# Designing an antibody Fv against an MmcQ/YjbR family protein

The target was an MmcQ/YjbR family DNA-binding protein from Pseudomonadota.

Target sequence: MITRSEIFDYAEKKFDAKPDYPFEKFPHYAVLRHSDDDRWFGLVMDVAKDKLGLDGEGTVEVIDIKCHPQKVDDLKSKPGFRPAYHMNKEHWLTVVLDGSVSKDELFALLDESYELTK

Starting Fv, numbered sequentially along each chain: VH: EVQLVQSGAEVKKPGASVKVSCKASGYTFTDYSLHWVRQAPGQGLEWIGGILPRNGYTKYRRKFQGRVTMTADTSTSTVYMELSSLRSEDTAVYYCTRIVLPYADYDFAYWGQGTLVTVSS VL: DVQVTQSPSSLSASVGDRVTITCRSSQSLEDYPLFSGISWYLHKPGKAPQLLIYGNSKRASGVPDRFSGSGSGTDFTLTISSLQPEDFATYYCLQNYGDTFTFGQGTKVEIK

Folding the sequences together gives this model.
């Protein structure tokens, strides 16, 4: 099961991007942004499972990433994916960090998000 | 009631620095970010940056990066904005303002009275 | 950096007129719908700005219902349905895009 720390290590190594925490009300929400213009390419959150239509109590870690709209439509109802939580639902996608999505697939999605937000 | 009270007017020479204070009361100081907005004579409003007192997080408009520093003193519920390497175009009224919460509804509903900073030879 | 263009820069209108001011962003606010928004301010000389509209279209407490906000994406509008003498002022939109904020350049509304 991939963790937010592993995502942050990947983003630092590949994109020279470190997480920051700009939200008063959401101290655990982390933003991954381009170093040159501060655009966001990832938003990491802890979200109550019922807000995502998931079984069980408590929270789960997710990451929102930007996708092409067709890919959003293709993936948003599949295991480990949800319509974007708190981000644009046409162009962004929520990836649930529960093991349903492999590390390699998640990093490929993160790479695409980085390229789309340039 | 929420109140933001700023320090008094300043006259500075080019190349100097100015430090303007904003003392907050009537709310839990560490729960809300405070922001600085200025208006130069004949110009519009300009956001300079903001600070979150809880953790010291700051975000500055890019044109001010390297010249502005914002700090918060939780013991006095006071935010400071220091602007260095002053130029004549920095002559402006400087306002502190408080954002309500950054969840869904960003609004600058509370403003200080303004501090005139004059930069002249 | 988000660029924000407000139009018109100034206008003259009579009491009772419908006034429309637009605010255009270089980037769509739809990317960060929870963490982005537009607010509108009235500013008179010698006074602090006064919040009119926040959250794109919500009227601030005590603001008359002749003020309304609308729009989405990159284009937003403040409407004054029936201009009153006290509405002479400069109006600003403020767009936040995540944790950064940009004012429009202002619209001066002159009565007559």
């Amino acid at each position: 099961m991939i963790t937010r720390s592993e995502i942050f290590d990947y983003a630092e190594k590949k994109f020279d991007a470190k997480p920051d925490y700009p939200f008063e009300k959401f101290p655990h929400y982390a933003v991954l942004r381009h170093s040159d213009d501060d655009r966001w390419f990832g938003l990491v959150m802890d979200v109550a499972k019922d807000k995502l239509g998931l079984d069980g109590e408590g929270t789960v870690e997710v990451i929102d990433i930007k996708c092409h709209p067709q890919k959003v439509d293709d993936l948003k109802s599949k295991p480990g994916f949800r319509p974007a939580y708190h981000m644009n639902k046409e162009h962004w996608l929520t990836v649930v960090l529960d093991g349903s999505v492999s590390k390699d697939e998640l990093f490929a999605l993160l790479d695409e998000s980085y390229e789309l937000t340039k | 009631e929420v109140q933001l009270v700023q320090s008094g007017a300043e006259v500075k020479k080019p190349g100097a620095s100015v430090k303007v204070s904003c003392k907050a009361s009537g709310y839990t100081f560490t729960d809300y970010s405070l922001h600085w907005v200025r208006q130069a004579p004949g110009q519009g409003l300009e956001w300079i940056g903001g600070i979150l007192p809880r953790n010291g997080y700051t975000k500055y408009r890019r044109k001010f990066q390297g010249r502005v520093t914002m700090t918060a003193d939780t013991s006095t519920s006071t935010v400071y904005m220091e602007l260095s390497s002053l130029r004549s175009e920095d002559t402006a009224v400087y306002y502190c303002t408080r954002i309500v919460l950054p969840y869904a509804d960003y609004d600058f509903a509370y403003w200080g009275q303004g501090t005139l900073v004059t930069v002249s030879s | 950096d988000v660029q924000v263009t407000q139009s018109p820069s100034s206008l003259s209108a009579s009491v009772g007129d419908r006034v429309t001011i637009t605010c255009r962003s270089s980037q769509s606010l739809e990317d960060y719908p929870l963490f982005s928004g537009i607010s509108w301010y009235l500013h008179k000389p010698g006074k602090a700005p006064q919040l009119l509209i926040y959250g794109n279209s919500k009227r601030a407490s005590g603001v008359p219902d002749r003020f309304s906000g609308s729009g989405s994406g990159t284009d937003f509008t403040l409407t004054i349905s029936s201009l009153q003498p006290e509405d002479f002022a400069t109006y600003y939109c403020l767009q936040n895009y995540g944790d950064t904020f940009t004012f429009g350049q202002g619209t001066k509304v002159e009565i007559k």

All structures and binding outcomes here were predicted by computation, not measured.

## Trial 1: light Tyr32Asp

With light Tyr32Asp, the design ranked below the starting Fv as a predicted binder. The edit replaced an aromatic ring in CDR-L1 with a short, negatively charged side chain. Neither version could be placed reliably on the target, so no contact explained the decline. The starting Fv remained the current lead.

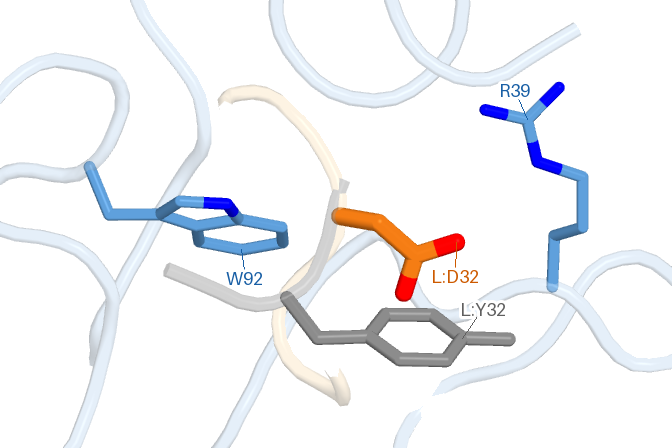
Light Tyr32Asp near target Arg39 and Trp92, with the old binder laid onto the new pose, the old side chain gray, the new one orange and target residues blue. The close-ups each come from a single predicted structure, whose polar contacts are dashed; the text counts only contacts that most of the models share.

## Trial 2: light Gly98Gln

The light Gly98Gln variant's modelled grip on the target was looser than before. Glutamine added a polar side chain to CDR-L3 and removed some of glycine's backbone freedom. The binding geometry was uncertain before and after, leaving the cause unknown, and the edit was dropped.

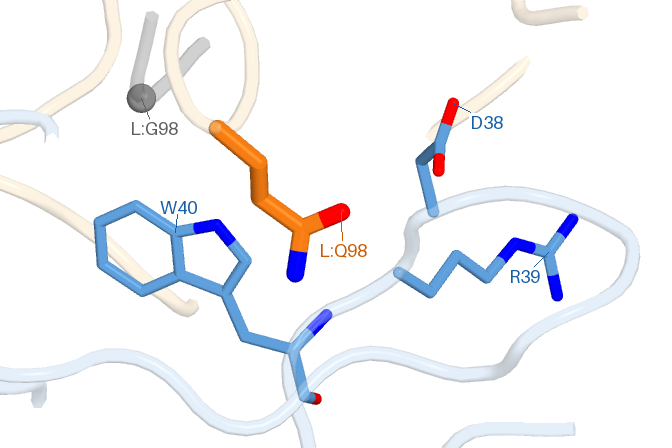
Light Gly98Gln with target Asp38, Arg39 and Trp40.

## Trial 3: light Tyr32Lys + light Gly98Pro

I'd call light Tyr32Lys + light Gly98Pro a predicted loser for binding the target. The pair put a positive charge in CDR-L1 and a backbone-constraining ring in CDR-L3. No dependable pose emerged, and the two effects could not be separated. Neither edit was kept.

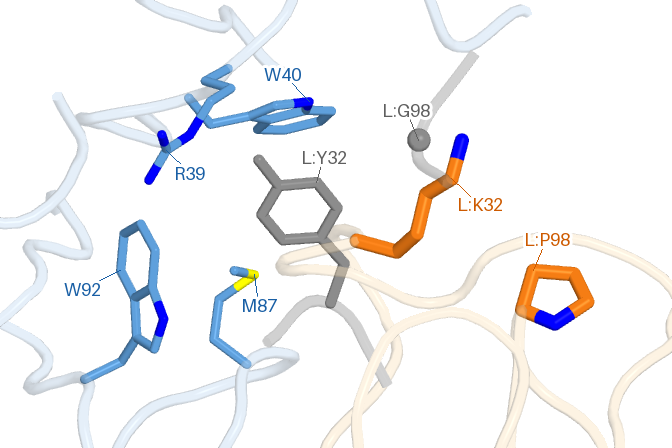
Light Tyr32Lys + light Gly98Pro with target Arg39, Trp40, Met87 and Trp92.

## Trial 4: light Phe35Tyr

The light Phe35Tyr variant showed poorer computed binding. This CDR-L1 edit preserved the aromatic ring and added only a hydroxyl at its tip. With the Fv's placement still unresolved, the hydroxyl's surroundings could not be judged, and phenylalanine stayed.

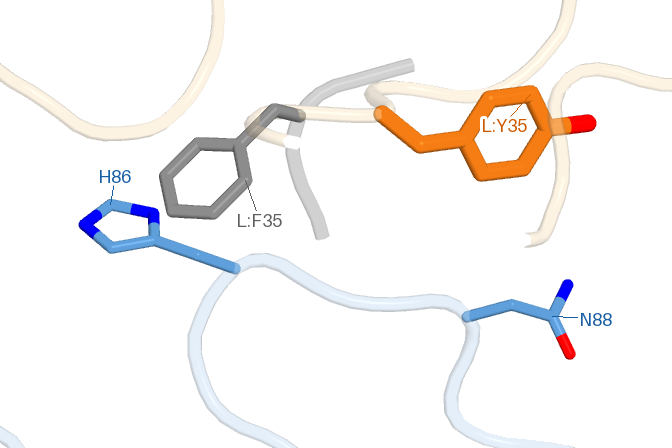
Light Phe35Tyr near target His86 and Asn88, with the old binder laid onto the new pose.

## Trial 5: light Glu30Thr + light Tyr32Ala

From what the model said, light Glu30Thr + light Tyr32Ala likely diminished binding. CDR-L1 lost both a negative charge and a large ring, but again there were no trustworthy contacts to interpret. Every variant so far that replaced light Tyr32 had fared worse, hinting that the tyrosine was useful. The starting Fv was still the current lead.

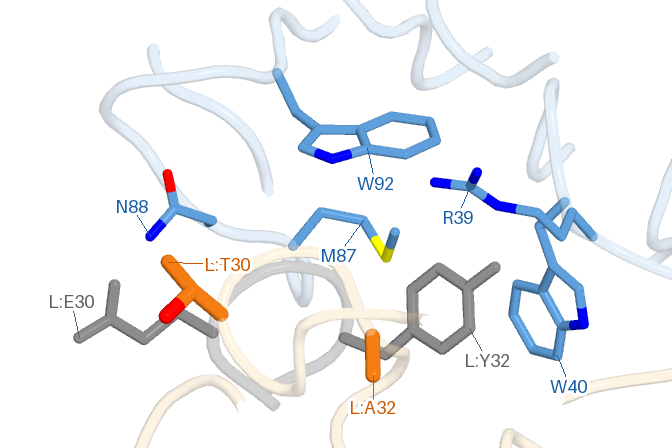
Light Glu30Thr + light Tyr32Ala with target Arg39, Trp40, Met87, Asn88 and Trp92.

## Trial 6: light Pro33Glu

Light Pro33Glu improved predicted binding. The Fv now took up a well-defined position, with the new glutamate in CDR-L1 resting against target Met87 and Asn88.

Proline restricts the backbone and lacks an amide hydrogen to donate, so its removal may have let the loop settle against the target. The glutamate formed no salt bridge in this structure, which gave little reason to credit its charge. This variant became the current lead.

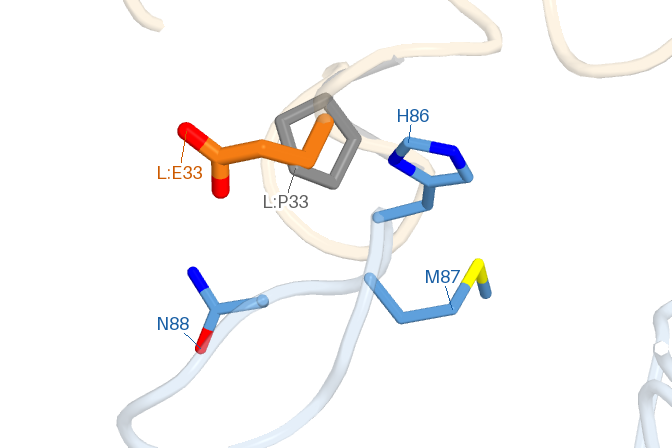
Light Pro33Glu with target His86, Met87 and Asn88.

## Trial 7: heavy Val100Pro + light Phe35Tyr

With heavy Val100Pro + light Phe35Tyr, the design ranked far below the current lead in predicted binding. Heavy Val100 in CDR-H3 had only grazed target Glu24, whereas light Phe35 had nestled among target Phe23, Tyr29, Trp40, Leu43, His86 and Met87. After the edits, the pose became uncertain again.

A hydroxyl could have been costly to bury in that largely hydrophobic pocket, and proline could have distorted CDR-H3. Light Phe35Tyr had already fared worse alone, but its share of this larger loss was unknown. Both edits were discarded.

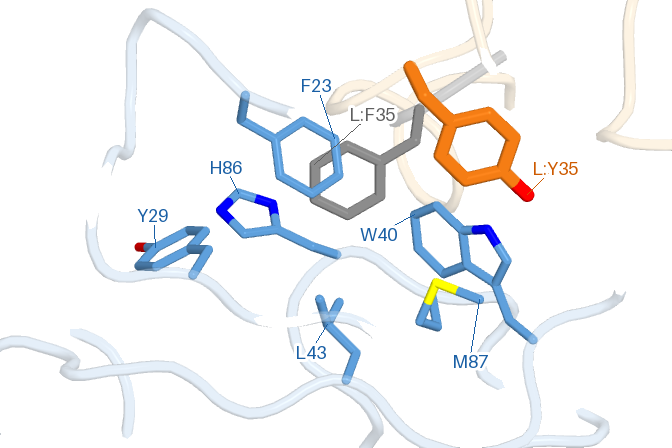
Light Phe35Tyr with target Phe23, Tyr29, Trp40, Leu43, His86 and Met87.

## Trial 8: light Asp31Glu + light Leu34Gly

The light Asp31Glu + light Leu34Gly variant's predicted grip was far looser than before. In CDR-L1, light Asp31 had made a salt bridge with target Lys66, a hydrogen bond to target Trp92 and a backbone-to-backbone hydrogen bond with target Asn88. Light Leu34 had lain against target His86, their backbones also hydrogen-bonded.

The edited Fv had no reliable placement. The longer acid might have fitted poorly, or glycine might have removed packing and slackened the loop; this trial alone could not tell. The pair was not kept.

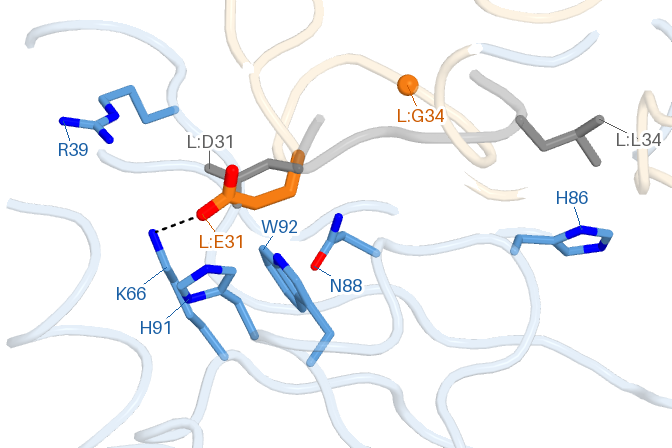
Light Asp31Glu + light Leu34Gly with target Arg39, Lys66, His86, Asn88, His91 and Trp92.

## Trial 9: heavy Tyr32Asp + heavy Ser33Ala

I'd call heavy Tyr32Asp + heavy Ser33Ala a predicted winner for binding, by a wide margin. Both original CDR-H1 residues had merely brushed target Glu24. Now the backbone of heavy Ala33 hydrogen-bonded to it, although heavy Asp32 brought a like charge close by.

Elsewhere, heavy Arg54 gained packing against target Glu24 and a hydrogen bond to the backbone of target Phe23, and heavy Asp105 gained a salt bridge with target Lys25. Light Glu33 lost its packing against target Asn88. The smaller side chains may have let this target loop sit closer to the heavy chain, though neither edit could be credited alone. Both entered the current lead.

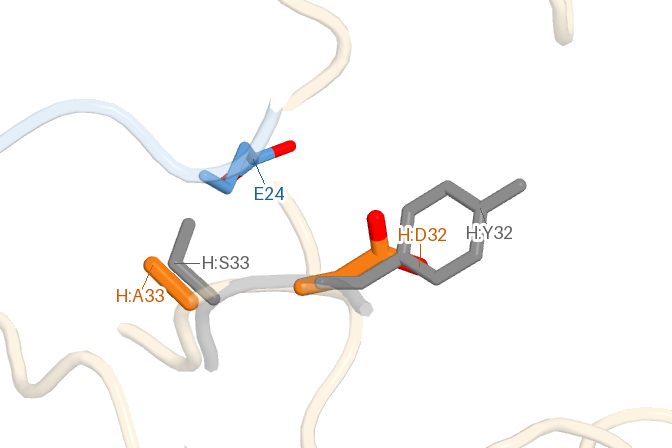
Heavy Tyr32Asp + heavy Ser33Ala with target Glu24.

## Trial 10: heavy Asp31Asn + light Tyr32Trp

The heavy Asp31Asn + light Tyr32Trp variant showed poorer modelled binding. Heavy position 31, in CDR-H1, hardly reached target Glu24 in either form. Light Trp32 preserved the tyrosine's packing against target Trp40 and Met87 but lost its hydrogen bond to the backbone of target Trp40.

That missing bond was a plausible cause, though not an isolated one. New salt bridges, from light Glu30 to target Lys66 and from light Glu33 to target Lys89, did not rescue the variant, and it was set aside.

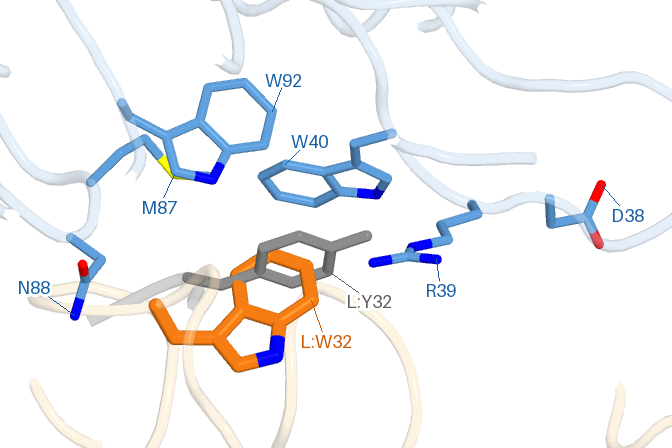
Light Tyr32Trp with target Asp38, Arg39, Trp40, Met87, Asn88 and Trp92.

## Trial 11: light Asp31Glu

From what the model said, light Asp31Glu likely enhanced binding. Glutamate kept the aspartate's salt bridge with target Lys66, its backbone pairing with target Asn88, and its hydrogen bond and packing with target Trp92. Nearby, light Glu33 gained packing against target His86, a hydrogen bond to the backbone of target Met87 and a salt bridge with target Lys89.

The extra methylene may have let this particular loop sequence sit more comfortably while holding the same partners. The edit joined the current lead. It also pointed to light Leu34Gly as the likelier problem in trial 8, although the heavy chain had since changed.

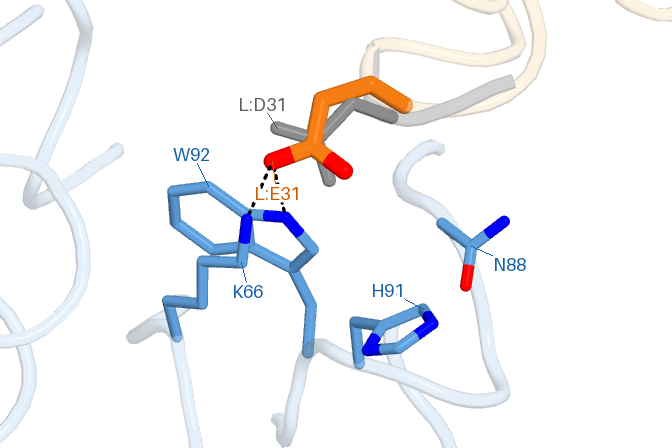
Light Asp31Glu with target Lys66, Asn88, His91 and Trp92.

## Trial 12: light Phe35Ile

Light Phe35Ile greatly weakened predicted binding. The phenylalanine had contacted target Phe23, Phe26, Tyr29, Trp40, Leu43, His86 and Met87; of these, isoleucine reached only Phe23 and Trp40. Heavy Arg62 also lost its salt bridge with target Asp38, and light Glu33 lost some of its contacts.

Hydrophobicity alone was apparently insufficient: a smaller, branched side chain probably could not fill this aromatic-rich pocket as a flat ring did. Phenylalanine was retained.

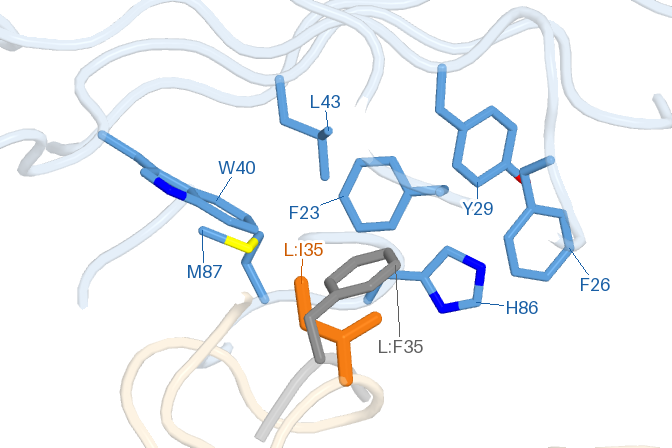
Light Phe35Ile with target Phe23, Phe26, Tyr29, Trp40, Leu43, His86 and Met87.

## Trial 13: light Glu30Lys

With light Glu30Lys, the design ranked roughly alongside the current lead as a predicted binder. Both residues hydrogen-bonded to target Asn88 through their own backbone, which probably explained why a charge reversal was tolerated. Light Glu33 lost the contacts it had gained in trial 11, suggesting that those were dispensable. The current lead stayed as it was.

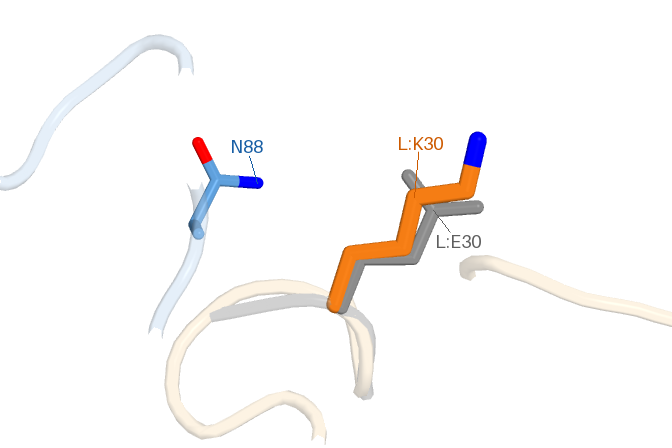
Light Glu30Lys with target Asn88.

## Trial 14: heavy Leu101Tyr + light Glu31Leu

The heavy Leu101Tyr + light Glu31Leu variant's computed grip was much looser than before. Heavy Leu101 in CDR-H3 had leaned on target Glu24, while tyrosine found no lasting contact. Light Leu31 kept the backbone pairing with target Asn88 and packed against target His91, but gave up the interactions with target Lys66 and Trp92.

Hydrogen bonds from heavy Tyr106 to target Glu24 and from light Glu30 to target Asn88 also disappeared. Leucine could not replace a carboxylate's polar bonds, a likely cost, but with both chains disturbed the blame could not be divided. Neither edit was kept.

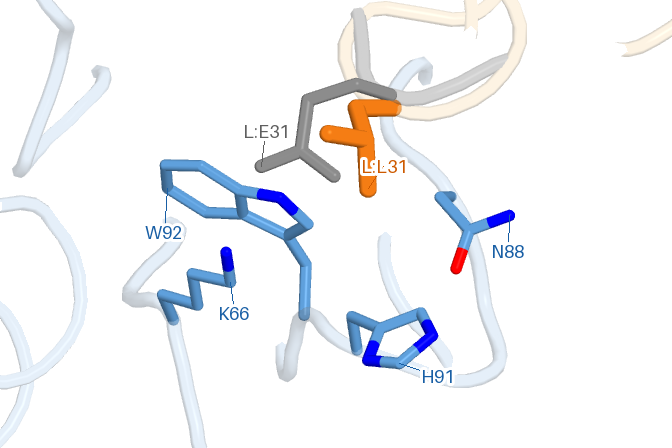
Light Glu31Leu with target Lys66, Asn88, His91 and Trp92.

## Trial 15: light Glu31Asp + light Glu33Gly

I'd call light Glu31Asp + light Glu33Gly about neutral for predicted binding. Aspartate still engaged target Lys66, Asn88 and Trp92. Glycine only skimmed target His86, Met87 and Asn88, surrendering the packing, hydrogen bond and salt bridge of light Glu33. Light Tyr32 gained packing against target Trp92, while light Leu34 lost it against target Phe26.

This fitted the idea that light position 33 benefited mainly from losing proline. The contacts did not clearly explain why reversing trial 11 carried no net cost here. The current lead was unchanged.

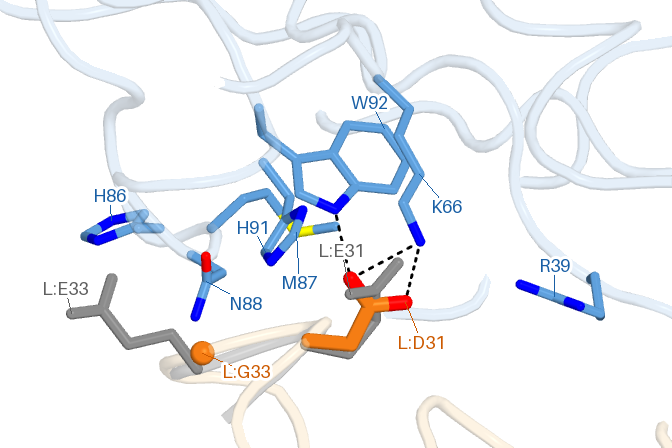
Light Glu31Asp + light Glu33Gly with target Arg39, Lys66, His86, Met87, Asn88, His91 and Trp92.

## Trial 16: heavy Asp31Ser

The heavy Asp31Ser variant showed essentially unchanged binding in the prediction. Both residues made only glancing contact with target Glu24, so this CDR-H1 position probably lay too far out for its charge to matter. The edit was not carried forward.

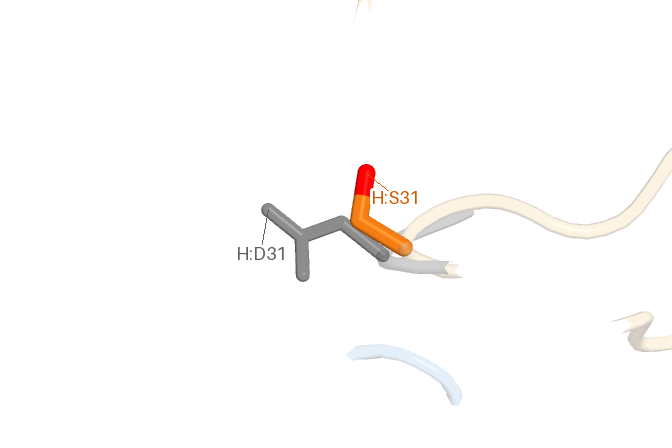
Heavy Asp31Ser, with no target residue close enough to be drawn.

## Trial 17: light Tyr32Trp + light Leu34Phe

From what the model said, light Tyr32Trp + light Leu34Phe likely diminished binding. Light Phe34 reproduced the leucine's contacts with target Phe26 and His86. Light Trp32 still lay against target Trp40 but lost the hydrogen bond to its backbone and the packing against target Met87.

Neighbours suffered too: light Glu31 and Glu33 lost their hydrogen bonds to target Trp92 and Met87, respectively, and light Phe35 lost its packing against target Phe26. The added bulk may have shifted the loop, though neither edit was tested alone. Both were dropped.

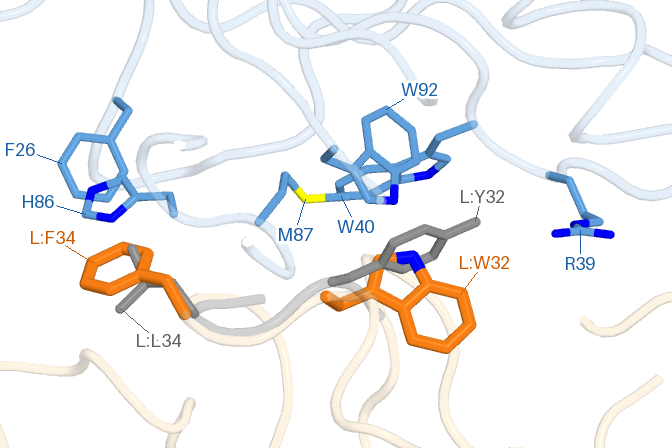
Light Tyr32Trp + light Leu34Phe with target Phe26, Arg39, Trp40, His86, Met87 and Trp92.

## The final design

The best design was the one from trial 11, carrying heavy Tyr32Asp + heavy Ser33Ala + light Asp31Glu + light Pro33Glu. Its predicted binding was far better than that of the starting Fv, and its interface was modelled with confidence.

Final sequence: VH: EVQLVQSGAEVKKPGASVKVSCKASGYTFTDDALHWVRQAPGQGLEWIGGILPRNGYTKYRRKFQGRVTMTADTSTSTVYMELSSLRSEDTAVYYCTRIVLPYADYDFAYWGQGTLVTVSS VL: DVQVTQSPSSLSASVGDRVTITCRSSQSLEEYELFSGISWYLHKPGKAPQLLIYGNSKRASGVPDRFSGSGSGTDFTLTISSLQPEDFATYYCLQNYGDTFTFGQGTKVEIK

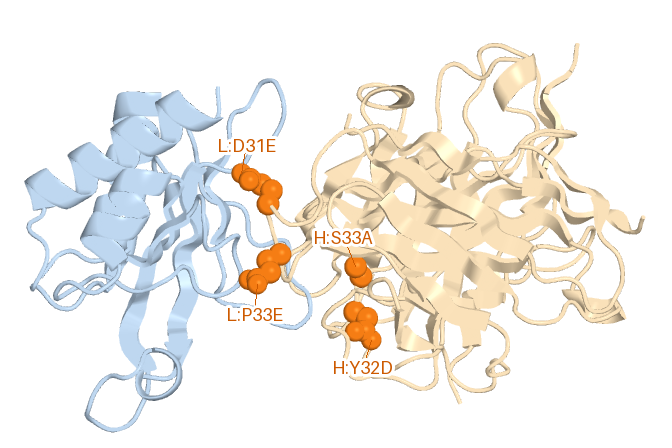
The whole final complex, with the target pale blue, the binder pale orange and the side chains that differ from the start as orange spheres.

## What this target wants from a binder

In CDR-L1, the predictions favored phenylalanine at light 35 for the target's hydrophobic pocket, and an acid at light 31 for target Lys66 and Trp92, with glutamate ahead in the direct comparison. They also favored tyrosine at light 32, which both packed against and hydrogen-bonded to target Trp40, and leucine at light 34 beside target Phe26 and His86. Light 33 accepted glutamate or, alongside light Asp31, glycine. Light 30 and heavy 31 each tolerated a change of charge.

On the heavy chain, the predictions favored the small pair Asp32 and Ala33 facing target Glu24 and Lys25. In the final model, heavy Asp32 and Asp105 formed salt bridges with target Lys25, while heavy Ala33, Leu52, Arg54, Leu101 and Tyr106 surrounded target Glu24. Further salt bridges linked heavy Lys59 and Arg62 to target Asp38, and light Asp99 to target Arg33, though those positions were never edited.

The predictions argued against proline at light 33, isoleucine or tyrosine at light 35, and replacing light Tyr32. Glycine at light 34, leucine at light 31, proline at heavy 100 and tyrosine at heavy 101 all accompanied large predicted losses, but only in paired edits, so their individual costs remained uncertain.